Designing an antibody Fv against a HEAT repeat domain-containing protein

The site on this HEAT repeat domain-containing protein poses a problem of mixed chemistry. Its helices expose small and aliphatic side chains, while aspartates and glutamates, with a few arginines, crowd the edges and connecting loops. A binder has to cover the nonpolar patches without stripping water from charged groups that it cannot pair. All structures here are predicted, and each outcome is a computed assessment of the modelled interface, not a measurement.

The target sequence is: MSCATSEAALVALDQIDRDHYADRLEAVLSDDHHAARRNALISLFKLRGEDVLDDAIGLAADPSDRVRKWAAHVLGGIDDDRARTTLEGLAMSDDSDIVALTARHARSVDPDRFRRRFAGALEEGDTLLPGEDLLNRQPTL

The starting Fv is: VH: DVQLQESGPGLVKPSQSLSLTCSVTGYSKIKSIAKNWIRQFPGNKLEWMGYIAYEEETKYNPSLKNRVSITRDTSKNQFFLKLNSVTAEDTARYYCTRWGIRFDYWGQGTLVTVSA VL: DIVMTQSQKFMSTSVGDRVSITCKASQNGFPLVAWYQQKPGQSPKLLIYSTTSRATGVPDRFTGSGSGTDFTLTINNMKSEDLADYFCQQNGPRRYTFGAGTKLELK

Here is the predicted structure of the unmutated complex.
Amino acid sequence: MSCATSEAALVALDQIDRDHYADRLEAVLSDDHHAARRNALISLFKLRGEDVLDDAIGLAADPSDRVRKWAAHVLGGIDDDRARTTLEGLAMSDDSDIVALTARHARSVDPDRFRRRFAGALEEGDTLLPGEDLLNRQPTL
Amino acid sequence: DVQLQESGPGLVKPSQSLSLTCSVTGYSKIKSIAKNWIRQFPGNKLEWMGYIAYEEETKYNPSLKNRVSITRDTSKNQFFLKLNSVTAEDTARYYCTRWGIRFDYWGQGTLVTVSA
Amino acid sequence: DIVMTQSQKFMSTSVGDRVSITCKASQNGFPLVAWYQQKPGQSPKLLIYSTTSRATGVPDRFTGSGSGTDFTLTINNMKSEDLADYFCQQNGPRRYTFGAGTKLELK
């Protein structure tokens, strides 16, 4: 087989692995354990950027204040009117002080600058390999 | 496929406690963010009563004035509602639900009548 | 507490019509809205979450919109199977407040 055929096959397999991994992460957004939901959101934001907007908005209503806190962080990195409206809602009416404070800070942040800091590990070659179990990662507060 | 089924007494006397069981059957390995109790009054008004999360964290509708408790038994794949000090105003169809970010599952509901 | 108001209890419509069901929140609290469909004799079913996003398996003819305190569920090309009660719900951190519902009927 030619080298060009082998390279095309490797590129196709890499794309399939990323799509499969993203699909798995999307399923984990509904996991029983809050740390899994939080870590899945963080990983999807690193992988897909602003495409996680609707899921981040949904997780802003999550039962866990840890998940809502990270939904606020993610929304702070998205330049979108619905992200800003959701952050206003969290800042004004969330019953967790940590969530409300996070939302206020996220509203004042330049989304592009925040997103670059947040996604820095992904740009440095950090990969979310197929099969990696996000439940076993140490959560950040 | 996933099925939720409510069970318990259909008639409860005023001042007593209402106890209901939600059993999850079928393809029950689908994870969910929360397990809820929601009731529907005559006239179709819906009221969220509370939830229990996997880590057993519970939250309740404040309008129920601490009359409600939700518990679970993971070994039997069941969760439970207890509502104390019922009155005729607690007559409703009671649903158990499970939902994630993009989906929900509801039982078919069980009618509970509070009457002397 | 936030009250979700569906000002029309009934709406008359015809197959093929575009139908808009409205819901108003009493204040700017947590402005995210879900929509539920309940057919006669059935349990409610999630249609829309996060104001605009369709739940898994929901047909494209259902769309959600809204901002501030005003939210809308739109059914394009209404079908007979869409005759149901429709409820909005405000998703709050400690509460999930429902509107009183809007029943779609044939003219």

Binder residues carry the label HC (heavy chain) or LC (light chain), and unlabelled residues belong to the target. Numbering is sequential along each chain. Every mutant is compared with the parent, the best design up to that point.

At the start, the heavy chain covers target Ser30 to His34 and Pro63, with CDR-H3 reaching Glu26 and the helix around Asp55. The light chain spans that helix, the one beginning near Arg82, and the Asp94–Asp95 loop.

1. LC Gly92→Leu is predicted to improve binding. The glycine in CDR-L3 has no persistent contact, and the leucine only grazes target Gly89. Elsewhere, HC Ile101 gains Leu29 and LC Arg94 settles against Ala61, though near the like-charged Arg68, while hydrogen bonds to the backbone of Gly58 and Ala61 disappear. So light a direct contact hardly explains the gain, which may come from restraining a flexible loop. This mutant becomes the parent.

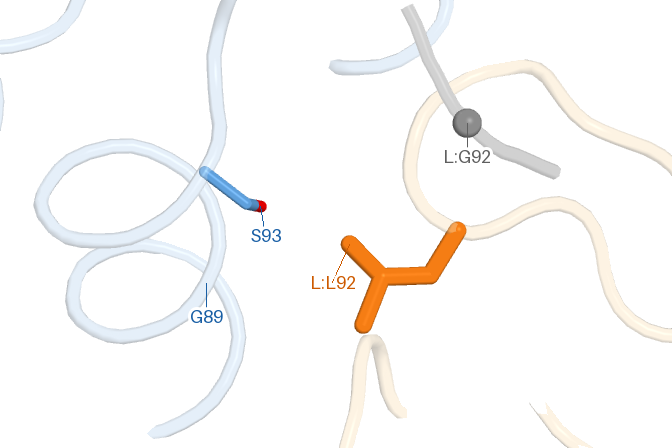
LC Gly92→Leu beside target Gly89 and Ser93, with the old side chain in gray, the new one in orange and target residues in blue. Only one of the repeated predictions is pictured each time, with dashes for its possible hydrogen bonds; the text goes by what most predictions agree on, which may be fewer bonds.

2. HC Tyr51→Ile ranks far worse. In the parent, this CDR-H2 tyrosine rests against target Pro63, and with isoleucine the complex can no longer be modelled reliably. Aromatic faces pair well with proline rings, so a shorter, branched side chain may fail to supply an important support, although there are no dependable new contacts to check this against. The tyrosine stays.

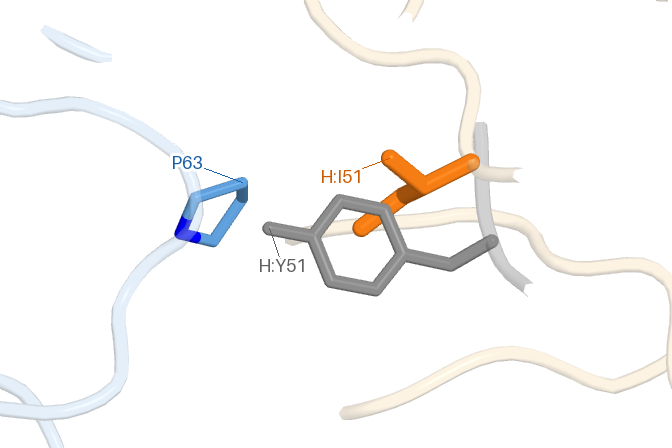
HC Tyr51→Ile and target Pro63.

3. LC Arg94→Gly is expected to hurt. The CDR-L3 arginine forms a salt bridge with target Asp95 and lies against Ala61 and Arg68, whereas glycine holds no contact. Neighbouring LC Leu92 and LC Pro93 pick up some packing, but the arginine's pairing with the acidic loop appears to be worth more, even with Arg68 close by. The parent is kept.

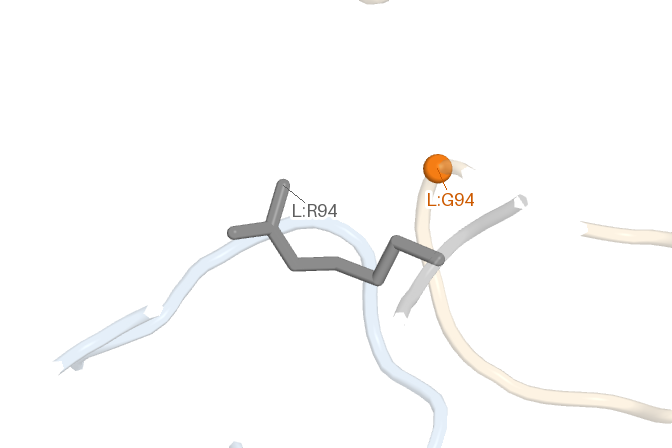
LC Arg94→Gly, with the old binder laid onto the new pose and no target residue near enough to draw.

4. LC Pro31→Gln leaves the ranking essentially unchanged. The CDR-L1 proline touches target Thr85 and Thr86, and the glutamine finds no lasting partner. Since the loss costs nothing evident, the proline's contacts probably contribute little. The mutation is not carried forward.

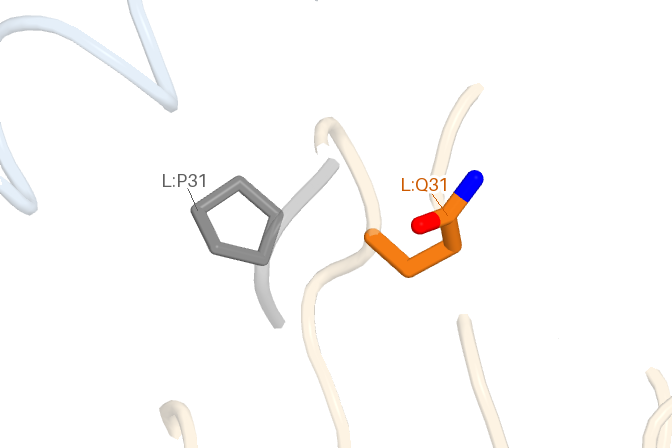
LC Pro31→Gln, shown by overlaying the old binder on the new pose, with no target residue within drawing range.

5. With LC Pro93→Asn, predicted affinity increases. The proline merely brushes target Ser93. Asparagine hydrogen-bonds to the backbone of Ser93 and Asp95 and lies against Ser93 and Asp94, while LC Arg94 adds a salt bridge to Asp94. A loop exposes backbone groups that a helix would satisfy internally, which plausibly explains why a small amide suits this spot. This is the new parent.

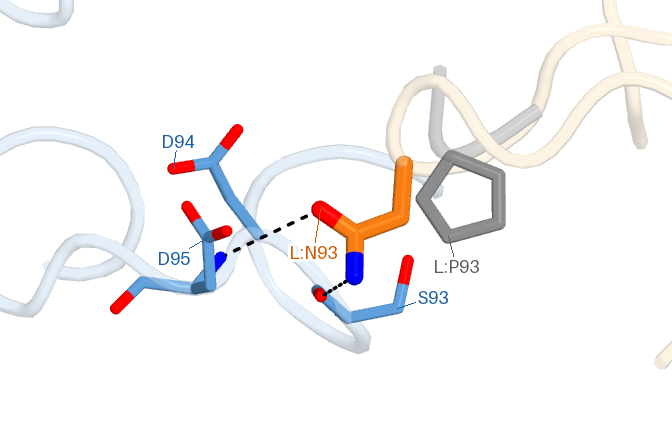
LC Pro93→Asn with target Ser93, Asp94 and Asp95.

6. HC Ser32→Val / HC Ile33→Ser ranks far lower. In the parent's CDR-H1, the serine's backbone hydrogen-bonds to the backbone of target Ser30 and to Asp32, and the isoleucine spans Ser30, Arg37 and Pro63. The valine makes only glancing contact, the new serine keeps just Arg37, and the salt bridge from HC Lys31 to Asp31 is lost. The loop seems to lose its close fit, but the two mutations cannot be judged separately. Neither is kept.

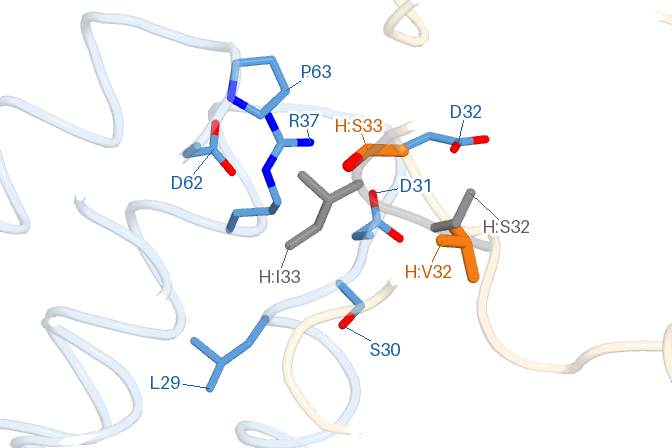
HC Ser32→Val / HC Ile33→Ser among target Leu29 to Asp32, Arg37, Asp62 and Pro63.

7. LC Leu32→Phe is expected neither to help nor to hurt. The CDR-L1 leucine contacts target Ile57, while phenylalanine lies instead across Ala60, Ala61, Gly89 and Leu90, where small side chains leave room for a ring. Meanwhile HC Glu55 loses contact with His33 and a hydrogen bond to the His34 backbone, and HC Ala53 leaves Pro63. These gains and losses may cancel. The parent stands.

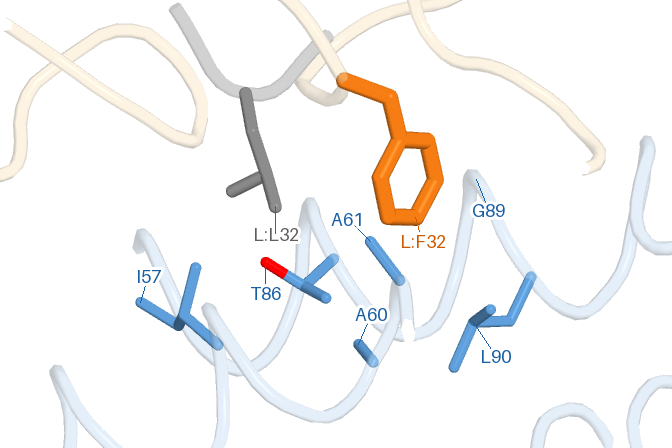
LC Leu32→Phe with target Ile57, Ala60, Ala61, Thr86, Gly89 and Leu90.

8. HC Ile30→Arg / HC Glu55→Arg / LC Leu92→Phe is predicted to impair binding. HC position 30 has no regular contact in either form. The CDR-H2 glutamate hydrogen-bonds to both the side chain and backbone of target His34, which arginine only skims, and LC position 92 trades Gly89 for Ser93. The backbone hydrogen bond from HC Ser32 to Asp32 also goes. Replacing an acceptor with a donor beside His34 is a plausible cause, but this mutant does not isolate it. All three are dropped.

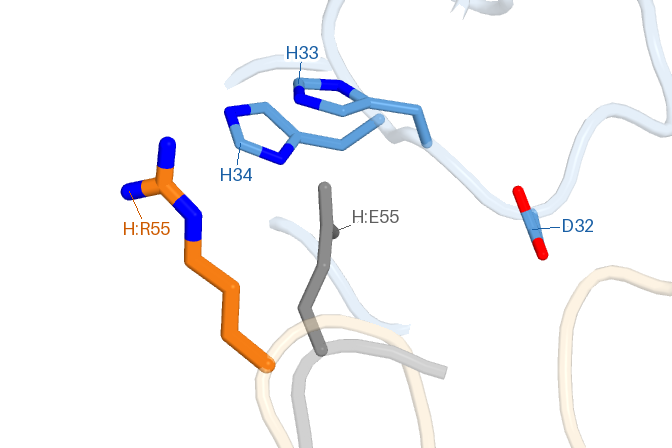
HC Glu55→Arg near target Asp32, His33 and His34.

9. For HC Lys31→Thr / HC Ser32→Gln / LC Phe30→Arg, predicted affinity decreases sharply. Threonine cannot replace the lysine's salt bridge to target Asp31, and glutamine keeps the backbone hydrogen bond to Asp32 but not the one to Ser30. In CDR-L1, arginine exchanges the phenylalanine's packing against Glu88 and Met92 for a Glu88 salt bridge and contact with Gly89. The cost cannot be assigned to one mutation, though a disturbed CDR-H1 again accompanies a large fall. The parent is retained.

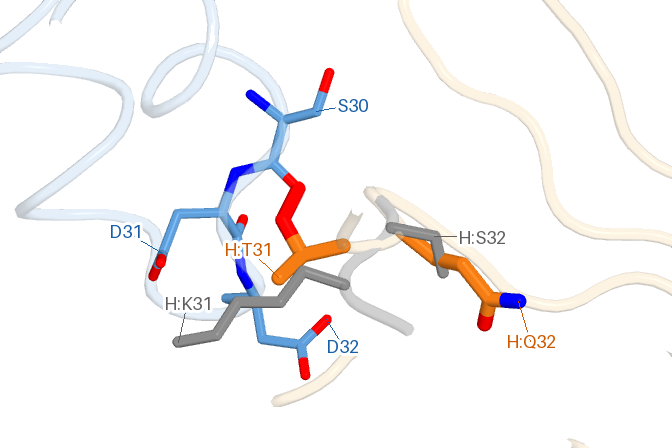
HC Lys31→Thr / HC Ser32→Gln with target Ser30, Asp31 and Asp32.

10. LC Leu32→Lys ranks level with the parent. Lysine preserves the contact with target Ile57, as its long aliphatic stem allows, and adds hydrogen bonds to Thr85 and Thr86. However, LC Ser50 and LC Thr52 lose contacts with Arg82, and HC Ile101 loses Leu29. This position evidently tolerates quite different chemistries, with no net gain here. The lysine is not adopted.

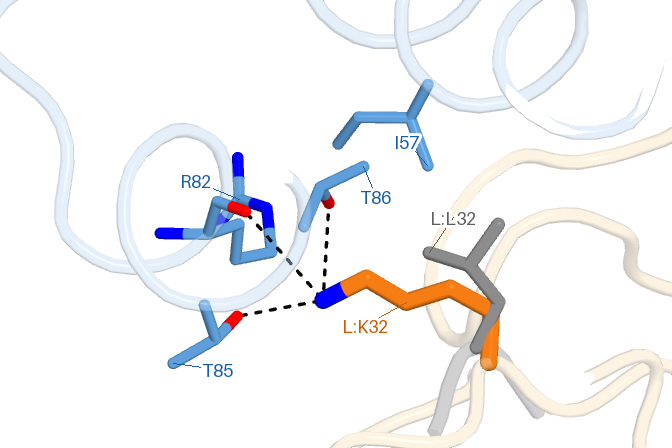
LC Leu32→Lys with target Ile57, Arg82, Thr85 and Thr86.

11. HC Ile101→Leu / LC Leu32→Phe ranks higher. The CDR-H3 leucine keeps the isoleucine's contacts with target Leu29, Asp55, Gly58 and Leu59, and its backbone hydrogen bond to Ser30. The phenylalanine leaves Ile57 for Ala60, Ala61, Thr86 and Leu90. Because phenylalanine alone is neutral on this same parent (mutant 7), the gain points to HC Leu101, by itself or in cooperation with the ring. Its unchanged partners do not reveal why, although moving the branch outward may improve the fit. Both mutations enter the parent.

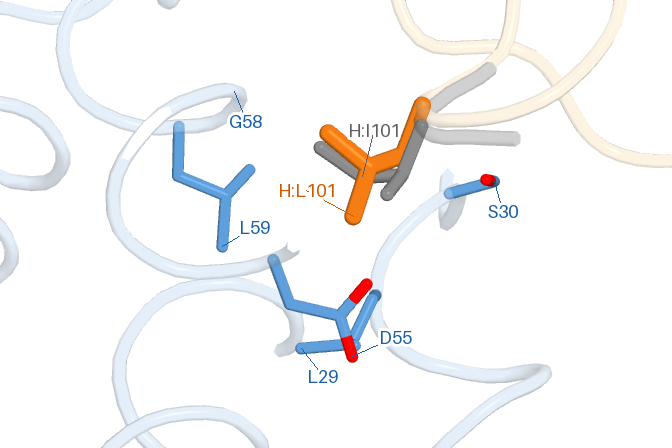
HC Ile101→Leu with target Leu29, Ser30, Asp55, Gly58 and Leu59.

12. LC Asn93→Gly / LC Arg94→Gly is expected to hurt greatly. The asparagine's hydrogen bonds to the backbone of target Ser93 and Asp95 vanish, as do the arginine's salt bridges to Asp94 and Asp95. Only faint contact from LC Gly93 remains, and adjacent glycines probably loosen CDR-L3 as well. This agrees with mutants 3 and 5, which test the positions individually. The parent is unchanged.

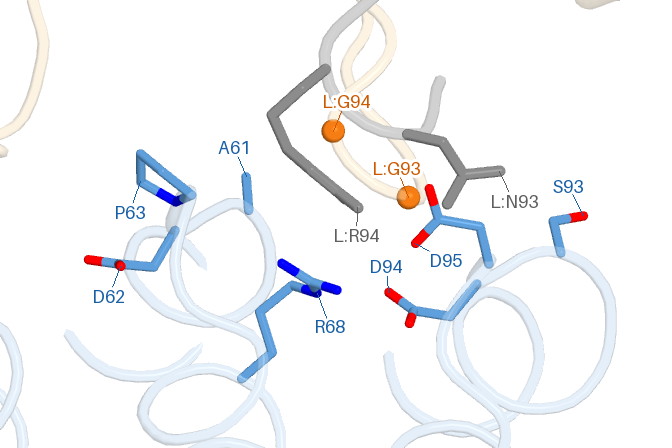
LC Asn93→Gly / LC Arg94→Gly with target Ala61 to Pro63, Arg68 and Ser93 to Asp95.

13. HC Arg102→Lys makes no appreciable difference to predicted affinity. From CDR-H3, either side chain forms salt bridges with target Glu26 and Asp55. This acidic pair seems to accept a long cation without needing the guanidinium group in particular. Arginine is kept.

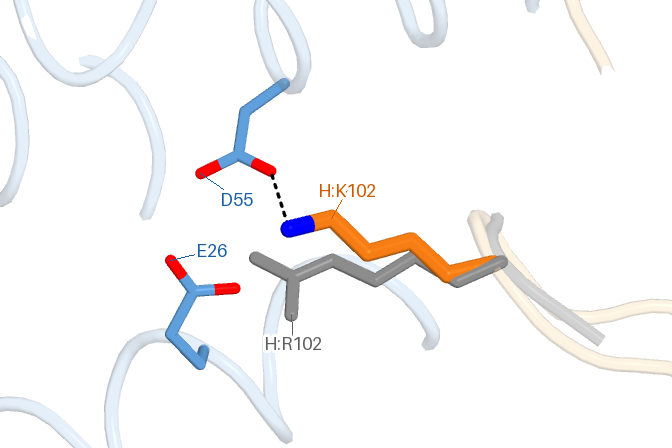
HC Arg102→Lys with target Glu26 and Asp55.

14. LC Pro31→Leu / LC Thr51→Ala / LC Asn91→Tyr is expected to help. The proline has no stable contact in this parent, whereas leucine reaches target Arg82 and Thr85. In CDR-L3, tyrosine rests against Ala61, which asparagine only grazes, and LC position 51 in CDR-L2 stays out of contact. HC Glu55 regains its hydrogen bonds to His34, while HC Leu101 loses its bond to Ser30. Fuller coverage of the helices is a reasonable explanation, but no single mutation can take the credit. All three are carried forward.

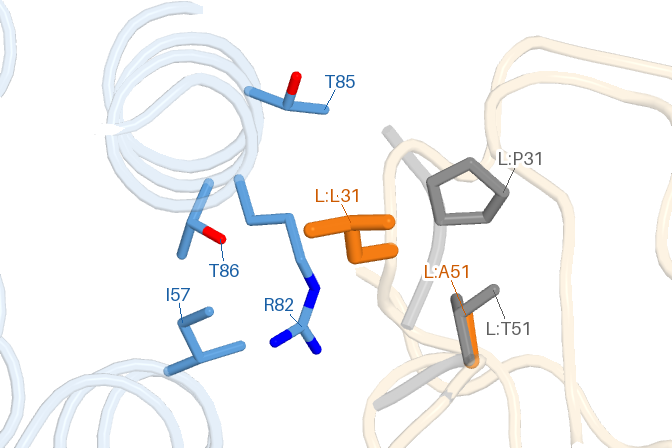
LC Pro31→Leu / LC Thr51→Ala with target Ile57, Arg82, Thr85 and Thr86, the old binder being laid onto the new pose.

15. HC Arg102→Lys, now on the updated parent, ranks neither better nor worse. The salt bridges to target Glu26 and Asp55 persist. HC Lys35 gains a salt bridge to Asp32 and HC Leu101 loses contact with Asp55, without net effect. The two cations again look interchangeable, and arginine remains.

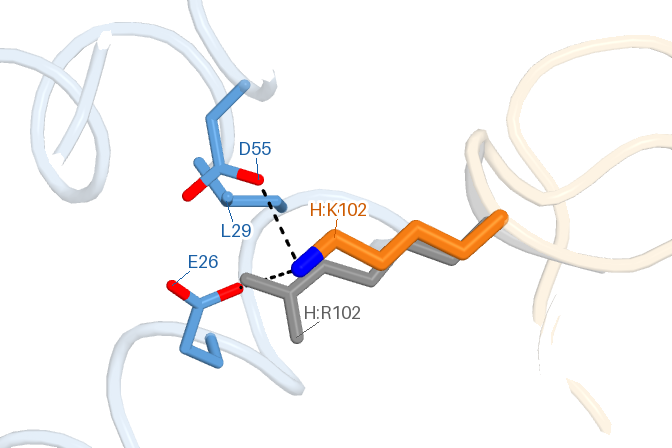
HC Arg102→Lys beside target Glu26, Leu29 and Asp55.

16. HC Gly100→Ala leaves predicted binding much as it is. Both residues sit at the fringe of target Ser30, so CDR-H3 apparently accommodates the added methyl group without making use of it. The glycine is kept.

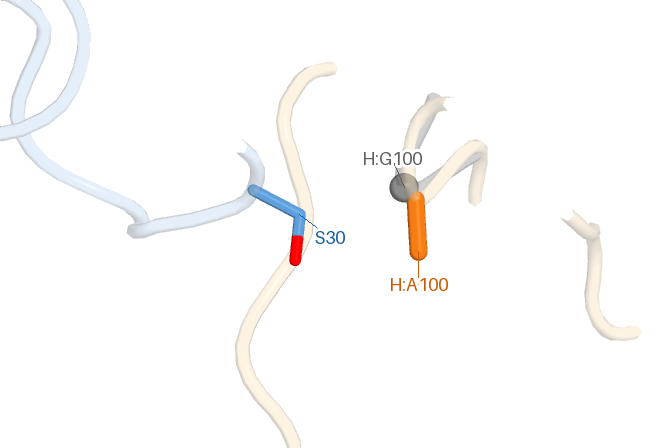
HC Gly100→Ala next to target Ser30.

The best design overall is mutant 14, which ranks far better than the start and has a confidently predicted interface. It carries HC Ile101→Leu and LC Pro31→Leu / Leu32→Phe / Thr51→Ala / Asn91→Tyr / Gly92→Leu / Pro93→Asn.

Its sequence is: VH: DVQLQESGPGLVKPSQSLSLTCSVTGYSKIKSIAKNWIRQFPGNKLEWMGYIAYEEETKYNPSLKNRVSITRDTSKNQFFLKLNSVTAEDTARYYCTRWGLRFDYWGQGTLVTVSA VL: DIVMTQSQKFMSTSVGDRVSITCKASQNGFLFVAWYQQKPGQSPKLLIYSATSRATGVPDRFTGSGSGTDFTLTINNMKSEDLADYFCQQYLNRRYTFGAGTKLELK

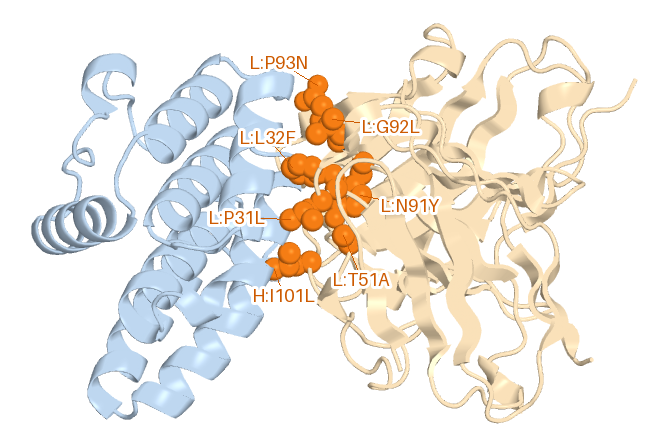
The whole final complex, with the target in pale blue, the binder in pale orange and side chains that differ from the start as orange spheres.

For this target, the predictions favor a nonpolar centre bordered by well-paired polar groups. The clearest individual preferences are an aromatic HC Tyr51 against Pro63, an amide at LC Asn93 for the backbone of the Ser93–Asp95 loop, a cationic LC Arg94 for its aspartates, and leucine over glycine at LC position 92. HC position 102 pairs with Glu26 and Asp55 equally well as arginine or lysine.

On evidence from combined mutations, the predictions also favor HC Leu101 against Leu29 and Leu59, rings at LC positions 32 and 91 over Ala61, and LC Leu31 beside Thr85. They support retaining HC Lys31, HC Ser32 and HC Ile33 along target Ser30 to Asp32, with HC Glu55 at His34 and LC Phe30 near Met92. The changes to avoid are removing the ring at HC position 51, stripping LC positions 93 and 94 to glycine, and disturbing the fit of CDR-H1. Even on this acidic surface, added positive charge brings no predicted gain in the mutants that introduce it.